The target is HicA, the toxin of a toxin-antitoxin system from Alphaproteobacteria.

Target sequence: MDHRHRKVLHALFAHPVSGNINFTSVQHMLTELGADIDNRSGARIGVTLKGHTVVFHHAHKTLPVEEVLQVKKFLTDSGIDPADYPV

Starting nanobody, numbered sequentially along the chain: QVQLVESGGGLVQAGGSLRLSCAASGSLSNLYEMGWYRQAPGKQRELVAVIWSSGGTIYADSVEGRSTISSDNAKNTVYLQLSSLKPEDTAVYYCNALLRGPGNPNPFEDYWGQGTQVTVSS

The two are predicted to dock like this:
């Protein structure tokens, strides 16, 4: 995985939760992890990775804190550990 | 197998308020989220607000601070309270329900209401 996308992955797991993570950077990082992206009306993105599914809402340039928590859970459920992608 | 019925739209003066309601019926056991969207003539349908089954909410920038999405779980009804309305808020407002369908991986299934017109006069 690209070093820029490794930084995005680590930012999603930061404490405290970051409200300054760019939405399209998250989408590109998910694609590099092998996720399937489904564009849905109303600026929604359906994501499938390793048998898990989630929907994110492109409501802002940055990912809302509530959605950061959802992305973090989705990645964990999909078996993604930031420690496997050192920065 | 999900039906959504919107109500509460109408004509209102700028600065006014409206409460939109969306009653959901049918097979709702796999409900992931409900939300409000709007579409003005010649524009794409845009997000207004979403409420997740977990109770979390998201608002579009254009309505943040002027809207509240809430639910009455006993009635399977979602509300959108709009305040400080502007002419730019004029649109057809649509209710959406997003469910997890059967399968592996579980697909998402969208259900849409017929829409309710909101018209804000200056």
């Amino acid at each position: 995985m690209d070093h820029r996308h490794r930084k995005v992955l680590h930012a999603l797991f930061a404490h405290p939760v970051s409200g300054n993570i760019n939405f399209t950077s998250v989408q590109h990082m998910l694609t590099e992890l092998g996720a399937d992206i489904d564009n849905r009306s109303g600026a929604r993105i359906g994501v499938t990775l390793k048998g898990h599914t989630v929907v994110f809402h492109h409501a802002h340039k940055t990912l809302p804190v509530e959605e950061v928590l959802q992305v973090k859970k989705f990645l964990t459920d999909s078996g993604i550990d930031p420690a496997d992608y050192p920065v | 197998q999900v039906q959504l019925v919107e109500s509460g739209g109408g004509l209102v003066q700028a600065g006014g308020s409206l409460r939109l309601s969306c009653a959901a019926s049918g097979s709702l056991s796999n409900l992931y989220e409900m939300g409000w969207y709007r579409q003005a003539p010649g524009k794409q349908r845009e997000l207004v607000a979403v409420i997740w089954s977990s109770g979390g909410t998201i608002y579009a920038d254009s309505v943040e601070g002027r809207s509240t999405i809430s639910s009455d779980n006993a009635k399977n009804t979602v509300y959108l309270q709009l305040s400080s309305l502007k002419p730019e808020d004029t649109a057809v407002y649509y209710c959406n329900a997003l469910l997890r369908g059967p399968g592996n991986p579980n697909p998402f299934e969208d259900y849409w209401g017929q829409g309710t017109q909101v018209t804000v006069s200056s």

All structures and outcomes here are computed predictions, and none has been tested by experiment.

What happens with D110S, which replaces a CDR3 aspartate that forms salt bridges with the target's R40 and R44?

Result: The modelled interaction gets weaker, so the starting design remains the template, the best design so far. Serine only grazes R44. The binder's Y37 and N96 gain hydrogen bonds to that arginine, but these neutral partners apparently cannot replace a negative charge.

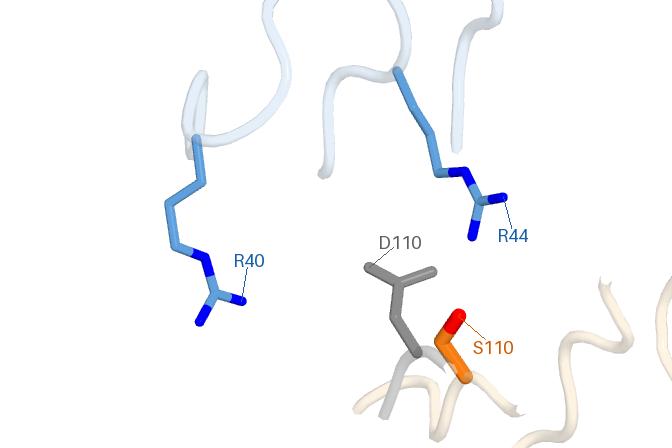
D110S beside the target's R40 and R44, with the old side chain in gray, the new one in orange and target residues in blue. Only one of the repeated predictions is pictured each time, with dashes for its possible hydrogen bonds; the discussion ignores those that don't recur across predictions.

How does L98P+D110G fare, changing that same aspartate and a CDR3 leucine that rests against the target's V55?

Result: This candidate scores far below the template, and the model cannot place it reliably on the target. Losing a hydrophobic contact and a charge may both matter, and proline and glycine could also disturb the loop's shape.

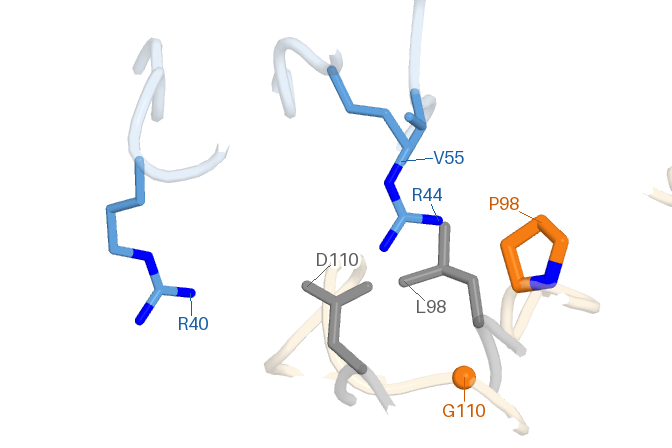
L98P+D110G with the target's R40, R44 and V55.

In CDR3, R100 hydrogen-bonds to the target's T53, including its backbone. What does R100S do?

Result: It scores below the template. Serine makes no lasting contact, and the binder's N106 also loses its backbone bond to T53. Arginine's reach probably helps hold the loop against this target strand.

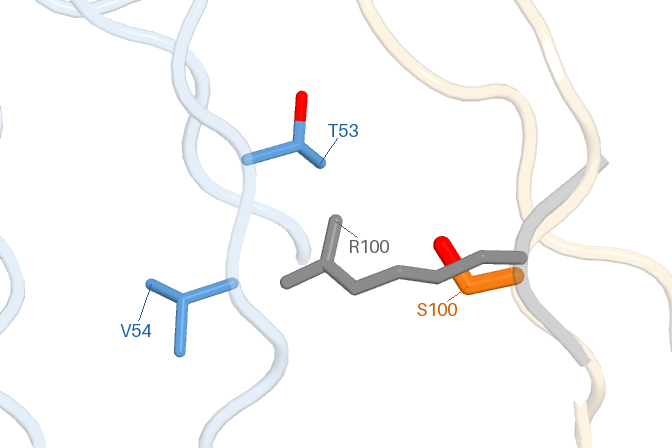
R100S with the target's T53 and V54.

What about Y32V+N104P? Y32 in CDR1 brushes the target's V54, V55 and Q70, while N104 in CDR3 brushes its G51.

Result: The modelled interaction weakens. Neither new residue keeps a steady contact, and the binder's W52 and P105 lose some packing. Light contacts may help position their neighbors, though either mutation could be responsible.

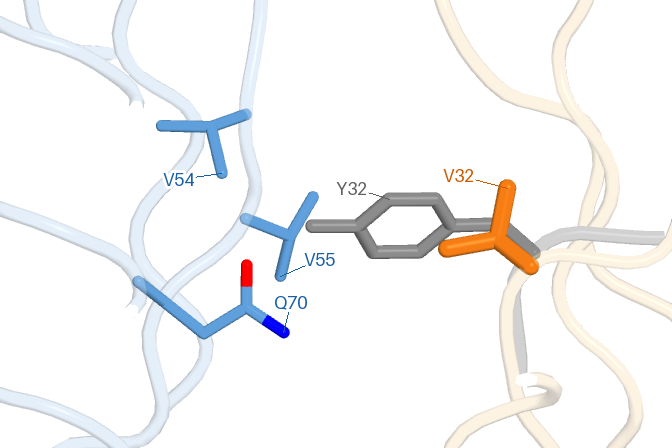
Y32V with the target's V54, V55 and Q70.

E33 in CDR1 lies against the target's H57 and hydrogen-bonds to it. How does E33F compare?

Result: The modelled interaction gets stronger, and this candidate becomes the template. Phenylalanine packs against both V55 and H57 of the target, while the binder's framework Y37 now supplies a hydrogen bond to H57. An aromatic ring likely covers this partly nonpolar strand surface better than a carboxylate does.

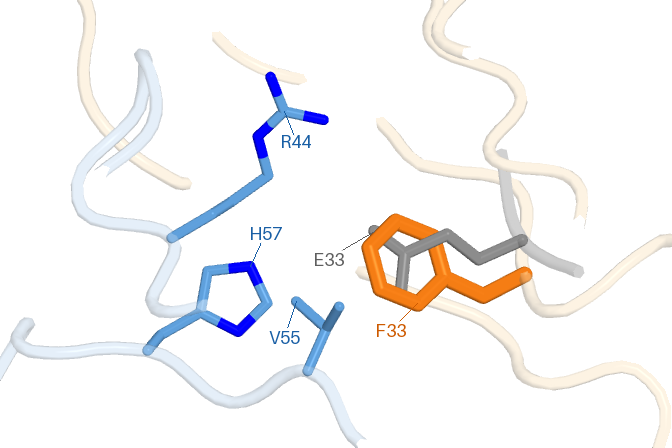
E33F with the target's R44, V55 and H57.

What comes of W52Y+T57P in CDR2? W52 leans on the target's helix at E66, E67 and Q70, and T57 grazes E66.

Result: The pair scores above the template and replaces it. Tyrosine keeps the helix packing and adds hydrogen bonds to the target's E67 and V55 backbone, plausibly tying helix and strand together. Proline still only grazes E66. The binder's S54 and G56 gain bonds to the target's Q70 and E66, respectively, while its D110 loses the salt bridge to R40. This candidate alone cannot divide the credit.

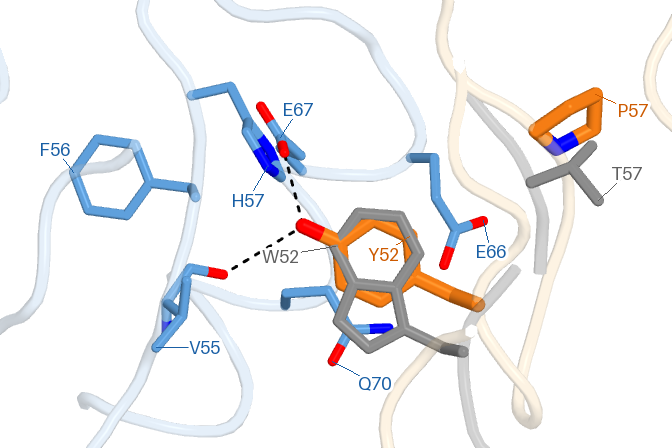
W52Y+T57P with the target's V55, H57, E66, E67 and Q70.

The binder's Y32 now rests on the target's V55 and hydrogen-bonds to that residue's backbone and to Q70, while G56 in CDR2 bonds through its backbone to the target's E66. What follows from Y32S+G56R?

Result: The score falls below the template's. Serine just reaches Q70, and arginine skims the target's V65 and E66 without forming a salt bridge. Losing the ring, the glycine's backbone bond or both could explain the decline.

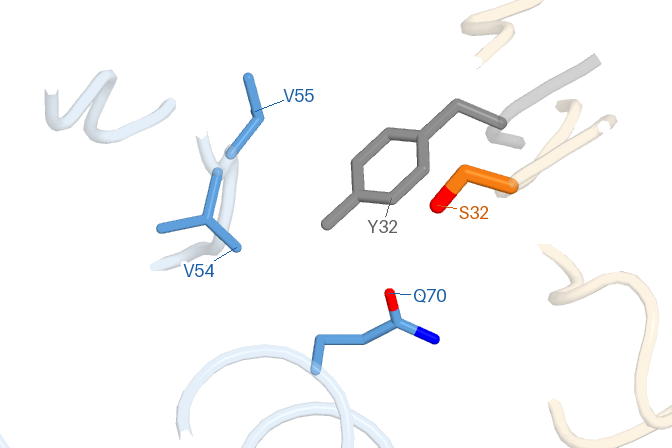
Y32S with the target's V54, V55 and Q70.

What if Y52W restores tryptophan while the binder keeps P57? The tyrosine contacts the target's E66, E67 and Q70 and hydrogen-bonds to E67 and the V55 backbone.

Result: The modelled interaction gets weaker. Tryptophan still lies against the helix but makes neither hydrogen bond. This isolates a benefit of tyrosine, probably from its hydroxyl, and leaves the proline's contribution unknown.

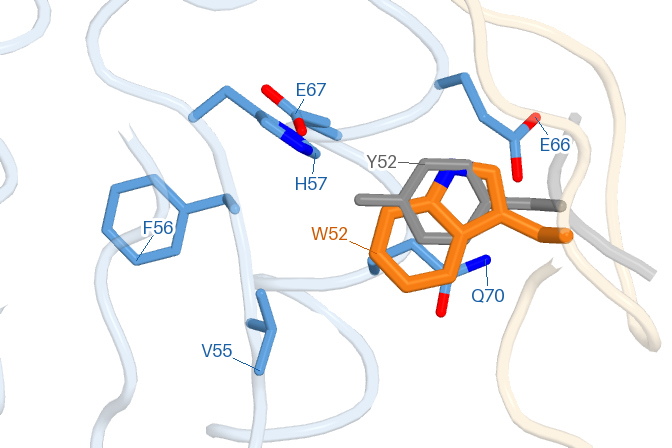
Y52W with the target's V55, E66, E67 and Q70.

S54 in CDR2 hydrogen-bonds to the target's Q70. What is the effect of S54T?

Result: The score is about level, and the template stays. Threonine sits at the edge of Q70 without the hydrogen bond, which suggests that this bond contributes little and that an extra methyl group fits.

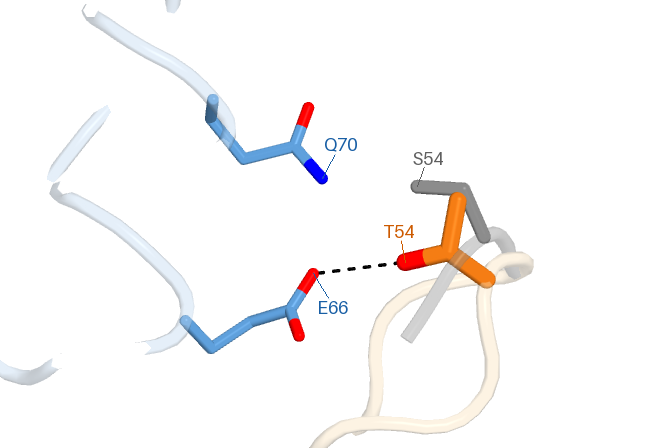
S54T with the target's E66 and Q70.

How does the binder respond to V50Y, at a CDR2 valine in light contact with the target's H57?

Result: The modelled interaction becomes much weaker. Tyrosine packs against H57 and hydrogen-bonds to it and to the target's E67, but the binder's I58 loses H57 and its Y32 loses the bond to Q70. The large ring may crowd a space that its neighbors already use well.

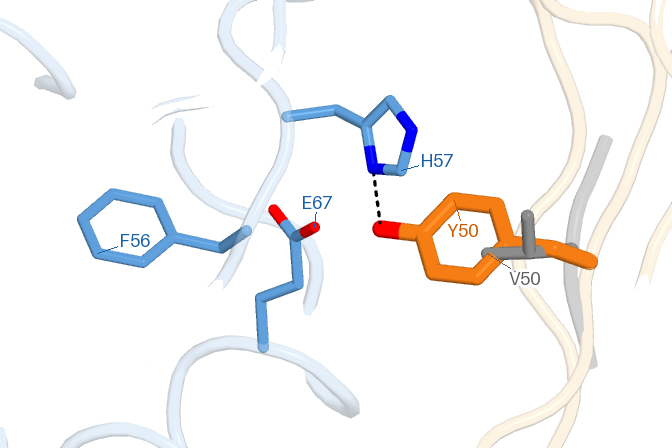
V50Y with the target's F56, H57 and E67.

G55 in CDR2 only skims the target's E66. Where does G55I land?

Result: Far below the template. Isoleucine presses against the target's E66 and Q70, but the binder's Y52, S54 and G56 lose their bonds to the V55 backbone, Q70 and E66, respectively. A branched side chain probably distorts a turn that relies on glycine's small size and flexibility.

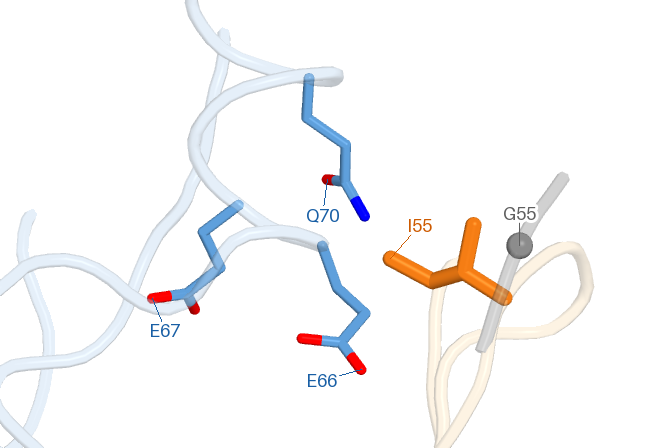
G55I with the target's E66, E67 and Q70.

What does Y52H+F108M do? The binder's Y52 links the target's helix to its V55 backbone, and F108 in CDR3 covers the target's T53, V54 and V55.

Result: The candidate scores well below the template. Histidine retains only the hydrogen bond to E67, and methionine contacts only T53. Coverage shrinks on both helix and strand, a likely cause, although the two mutations cannot be weighed separately.

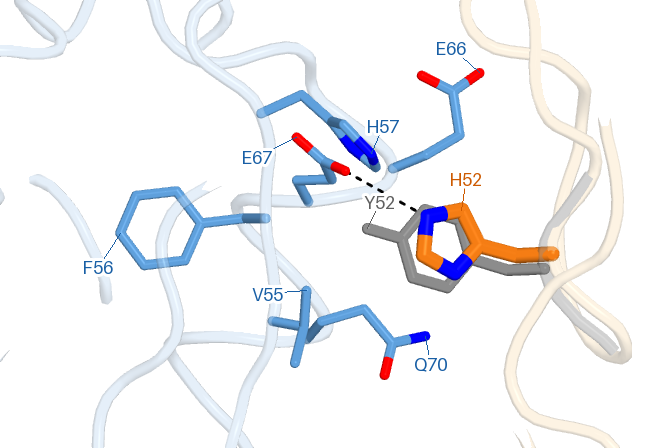
Y52H with the target's V55, E66, E67 and Q70.

P105 in CDR3 sits against the target's G51. How does P105Y turn out?

Result: The modelled interaction is essentially unchanged, and the template is kept. Tyrosine finds no steady partner on the target, so the proline's contact appears dispensable.

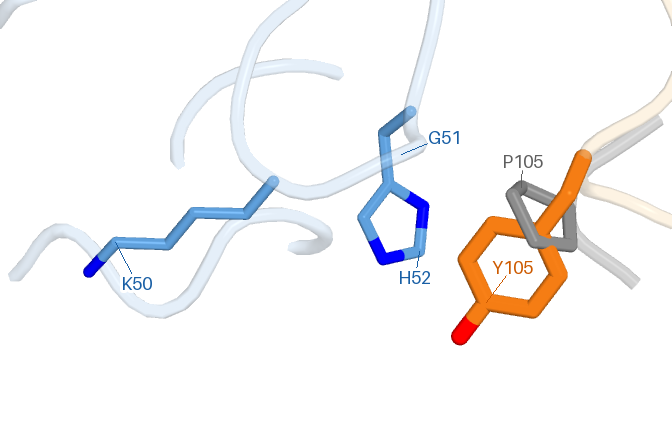
P105Y with the target's K50, G51 and H52.

What happens when S54Y puts a ring in place of the binder serine that hydrogen-bonds to the target's Q70?

Result: The score drops far below the template's. The new tyrosine lies against the target's E66 and Q70, while the binder's Y52 loses its Q70 packing and its bond to the target's V55 backbone. Since threonine also gives up the serine's bond at no clear cost, bulk is the likelier problem.

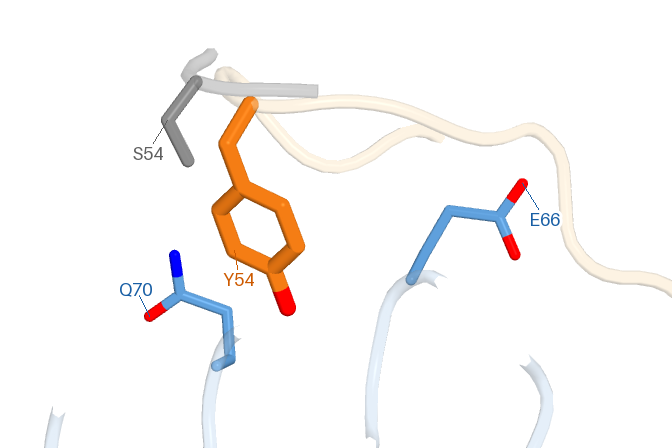
S54Y with the target's E66 and Q70.

Both Y32 and Y52 of the binder hydrogen-bond to the target's V55 backbone, with Y32 also bonding to Q70 and Y52 to E67. What is the outcome of Y32I+Y52F?

Result: A weaker modelled interaction. Isoleucine merely grazes Q70, and phenylalanine keeps the helix packing without the hydrogen bonds. This fits a role for the tyrosine hydroxyls, though position 32 loses its ring as well.

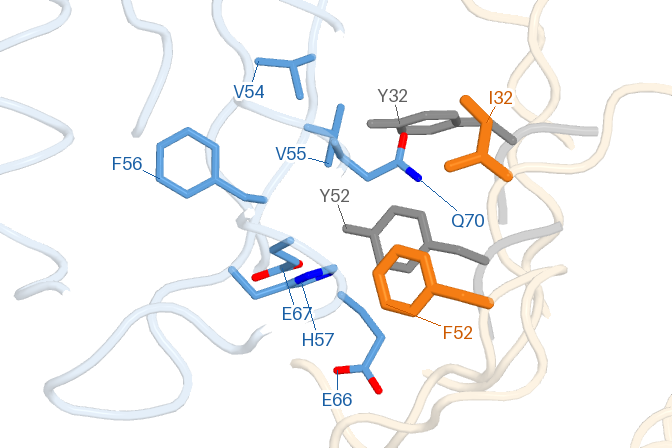
Y32I+Y52F with the target's V54, V55, E66, E67 and Q70.

How about P57N+R100L? The binder's P57 brushes the target's E66, and its R100 hydrogen-bonds to the target's T53.

Result: This pair scores far below the template. Asparagine still only brushes E66, and the binder's neighboring G56 loses its backbone bond there. Leucine touches T53 but cannot hydrogen-bond through its side chain. As with R100S, the missing polar contacts probably hurt, and removing proline may also loosen CDR2.

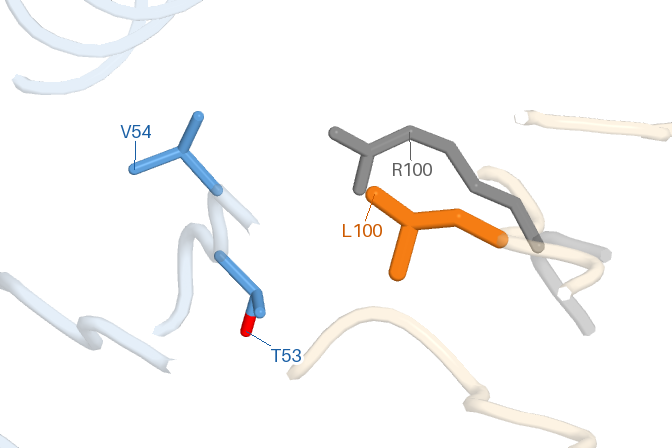
R100L with the target's T53 and V54.

The binder's F33 now spans the target's R44, V55 and H57, and its Y52 joins the V55 backbone to the helix. What does F33E+Y52L bring?

Result: The modelled interaction gets weaker. Glutamate recovers its hydrogen bond to H57 but lacks the ring's packing, and leucine only skims the target's H57 and Q70. The binder's Y37 also lets go of H57. The decline agrees with the single mutations that favor phenylalanine at 33 and tyrosine at 52.

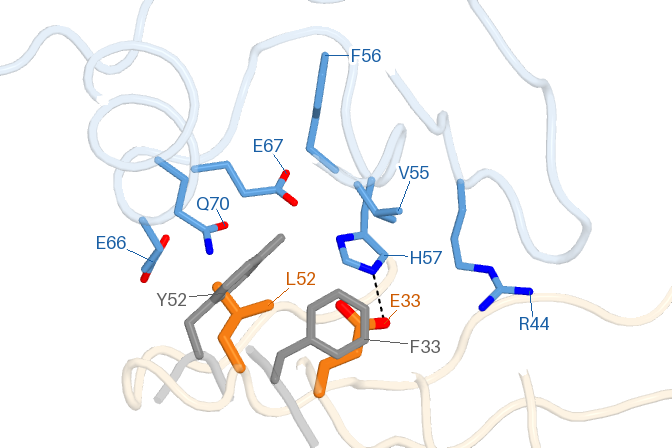
F33E+Y52L with the target's R44, V55, H57, E66, E67 and Q70.

Neither N104 nor P107 in CDR3 has a steady target contact in the template. What happens with N104D+P107T?

Result: The candidate scores above the template and takes its place. The new residues make no steady contact either. Elsewhere, the binder's Y37, L47 and D61 gain contacts with the target's G42, A59 and H60, respectively, while its Y32 and S54 lose their bonds to Q70. The contacts do not clearly explain the gain, which might reflect loop shape or charge.

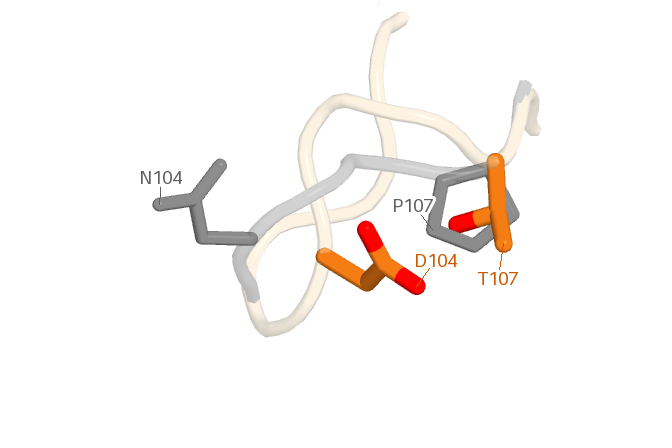
N104D+P107T, with the old binder laid onto the new pose and no target residue near enough to draw.

What is the effect of F33L+I58F? The binder's F33 covers the target's R44, V55 and H57, and I58 in CDR2 nestles against its H57, P64, E66 and E67.

Result: The modelled interaction is much weaker. Leucine only grazes R44 and H57. The new phenylalanine reaches the target's A59 and H60 but leaves E66, and the binder's Y52 loses its bond to the V55 backbone. Lost coverage at 33, crowding at 58 or both may be responsible.

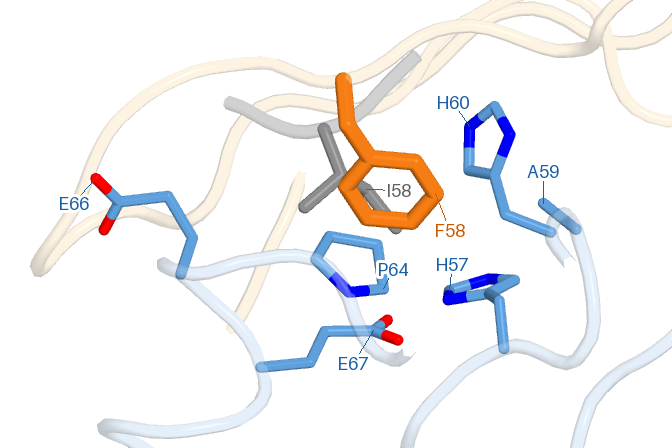
I58F with the target's H57, A59, H60, P64, E66 and E67.

The best design overall carries E33F+W52Y+T57P+N104D+P107T. It scores far above the starting nanobody, and its interface is predicted with confidence.

Final sequence: QVQLVESGGGLVQAGGSLRLSCAASGSLSNLYFMGWYRQAPGKQRELVAVIYSSGGPIYADSVEGRSTISSDNAKNTVYLQLSSLKPEDTAVYYCNALLRGPGDPNTFEDYWGQGTQVTVSS

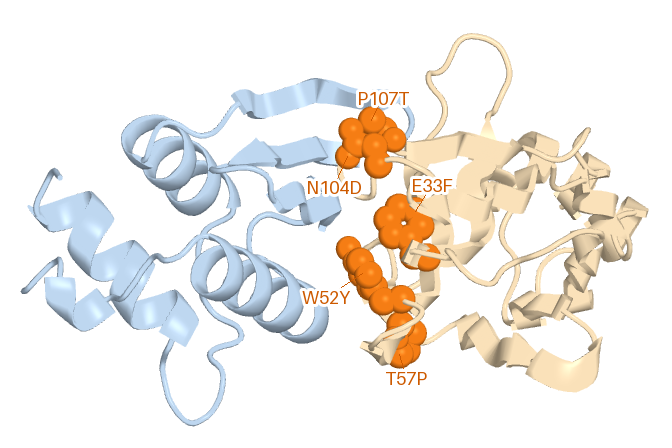
The whole final complex, with the target in pale blue, the binder in pale orange and the side chains that differ from the start as orange spheres.

What does this target want from a binder? The predictions favor aromatic and hydrophobic cover over the target strand from T53 to H57, supplied by the binder's Y32, F33, L98 and F108, with framework Y37 and L47 also meeting H57. At binder position 52 they favor tyrosine, which both lies against the target's helix and hydrogen-bonds to E67 and the V55 backbone. The binder's I58 adds helix packing, and its Y59 and D61 bond to the target's H60. In CDR3, they favor a long hydrogen-bond donor at 100 for the target's T53 and a negative charge at 110 for its R44.

The CDR2 side chains at 50, 54 and 55 are best kept small: valine, serine or threonine, and glycine, respectively. Bulky replacements there make contacts of their own yet greatly weaken the modelled interaction, apparently by disturbing their neighbors. The predictions also argue against trimming R100 or D110 to serine. The CDR3 stretch around 104, 105 and 107 looks more open to change, although the benefit of D104 and T107 is seen only as a pair.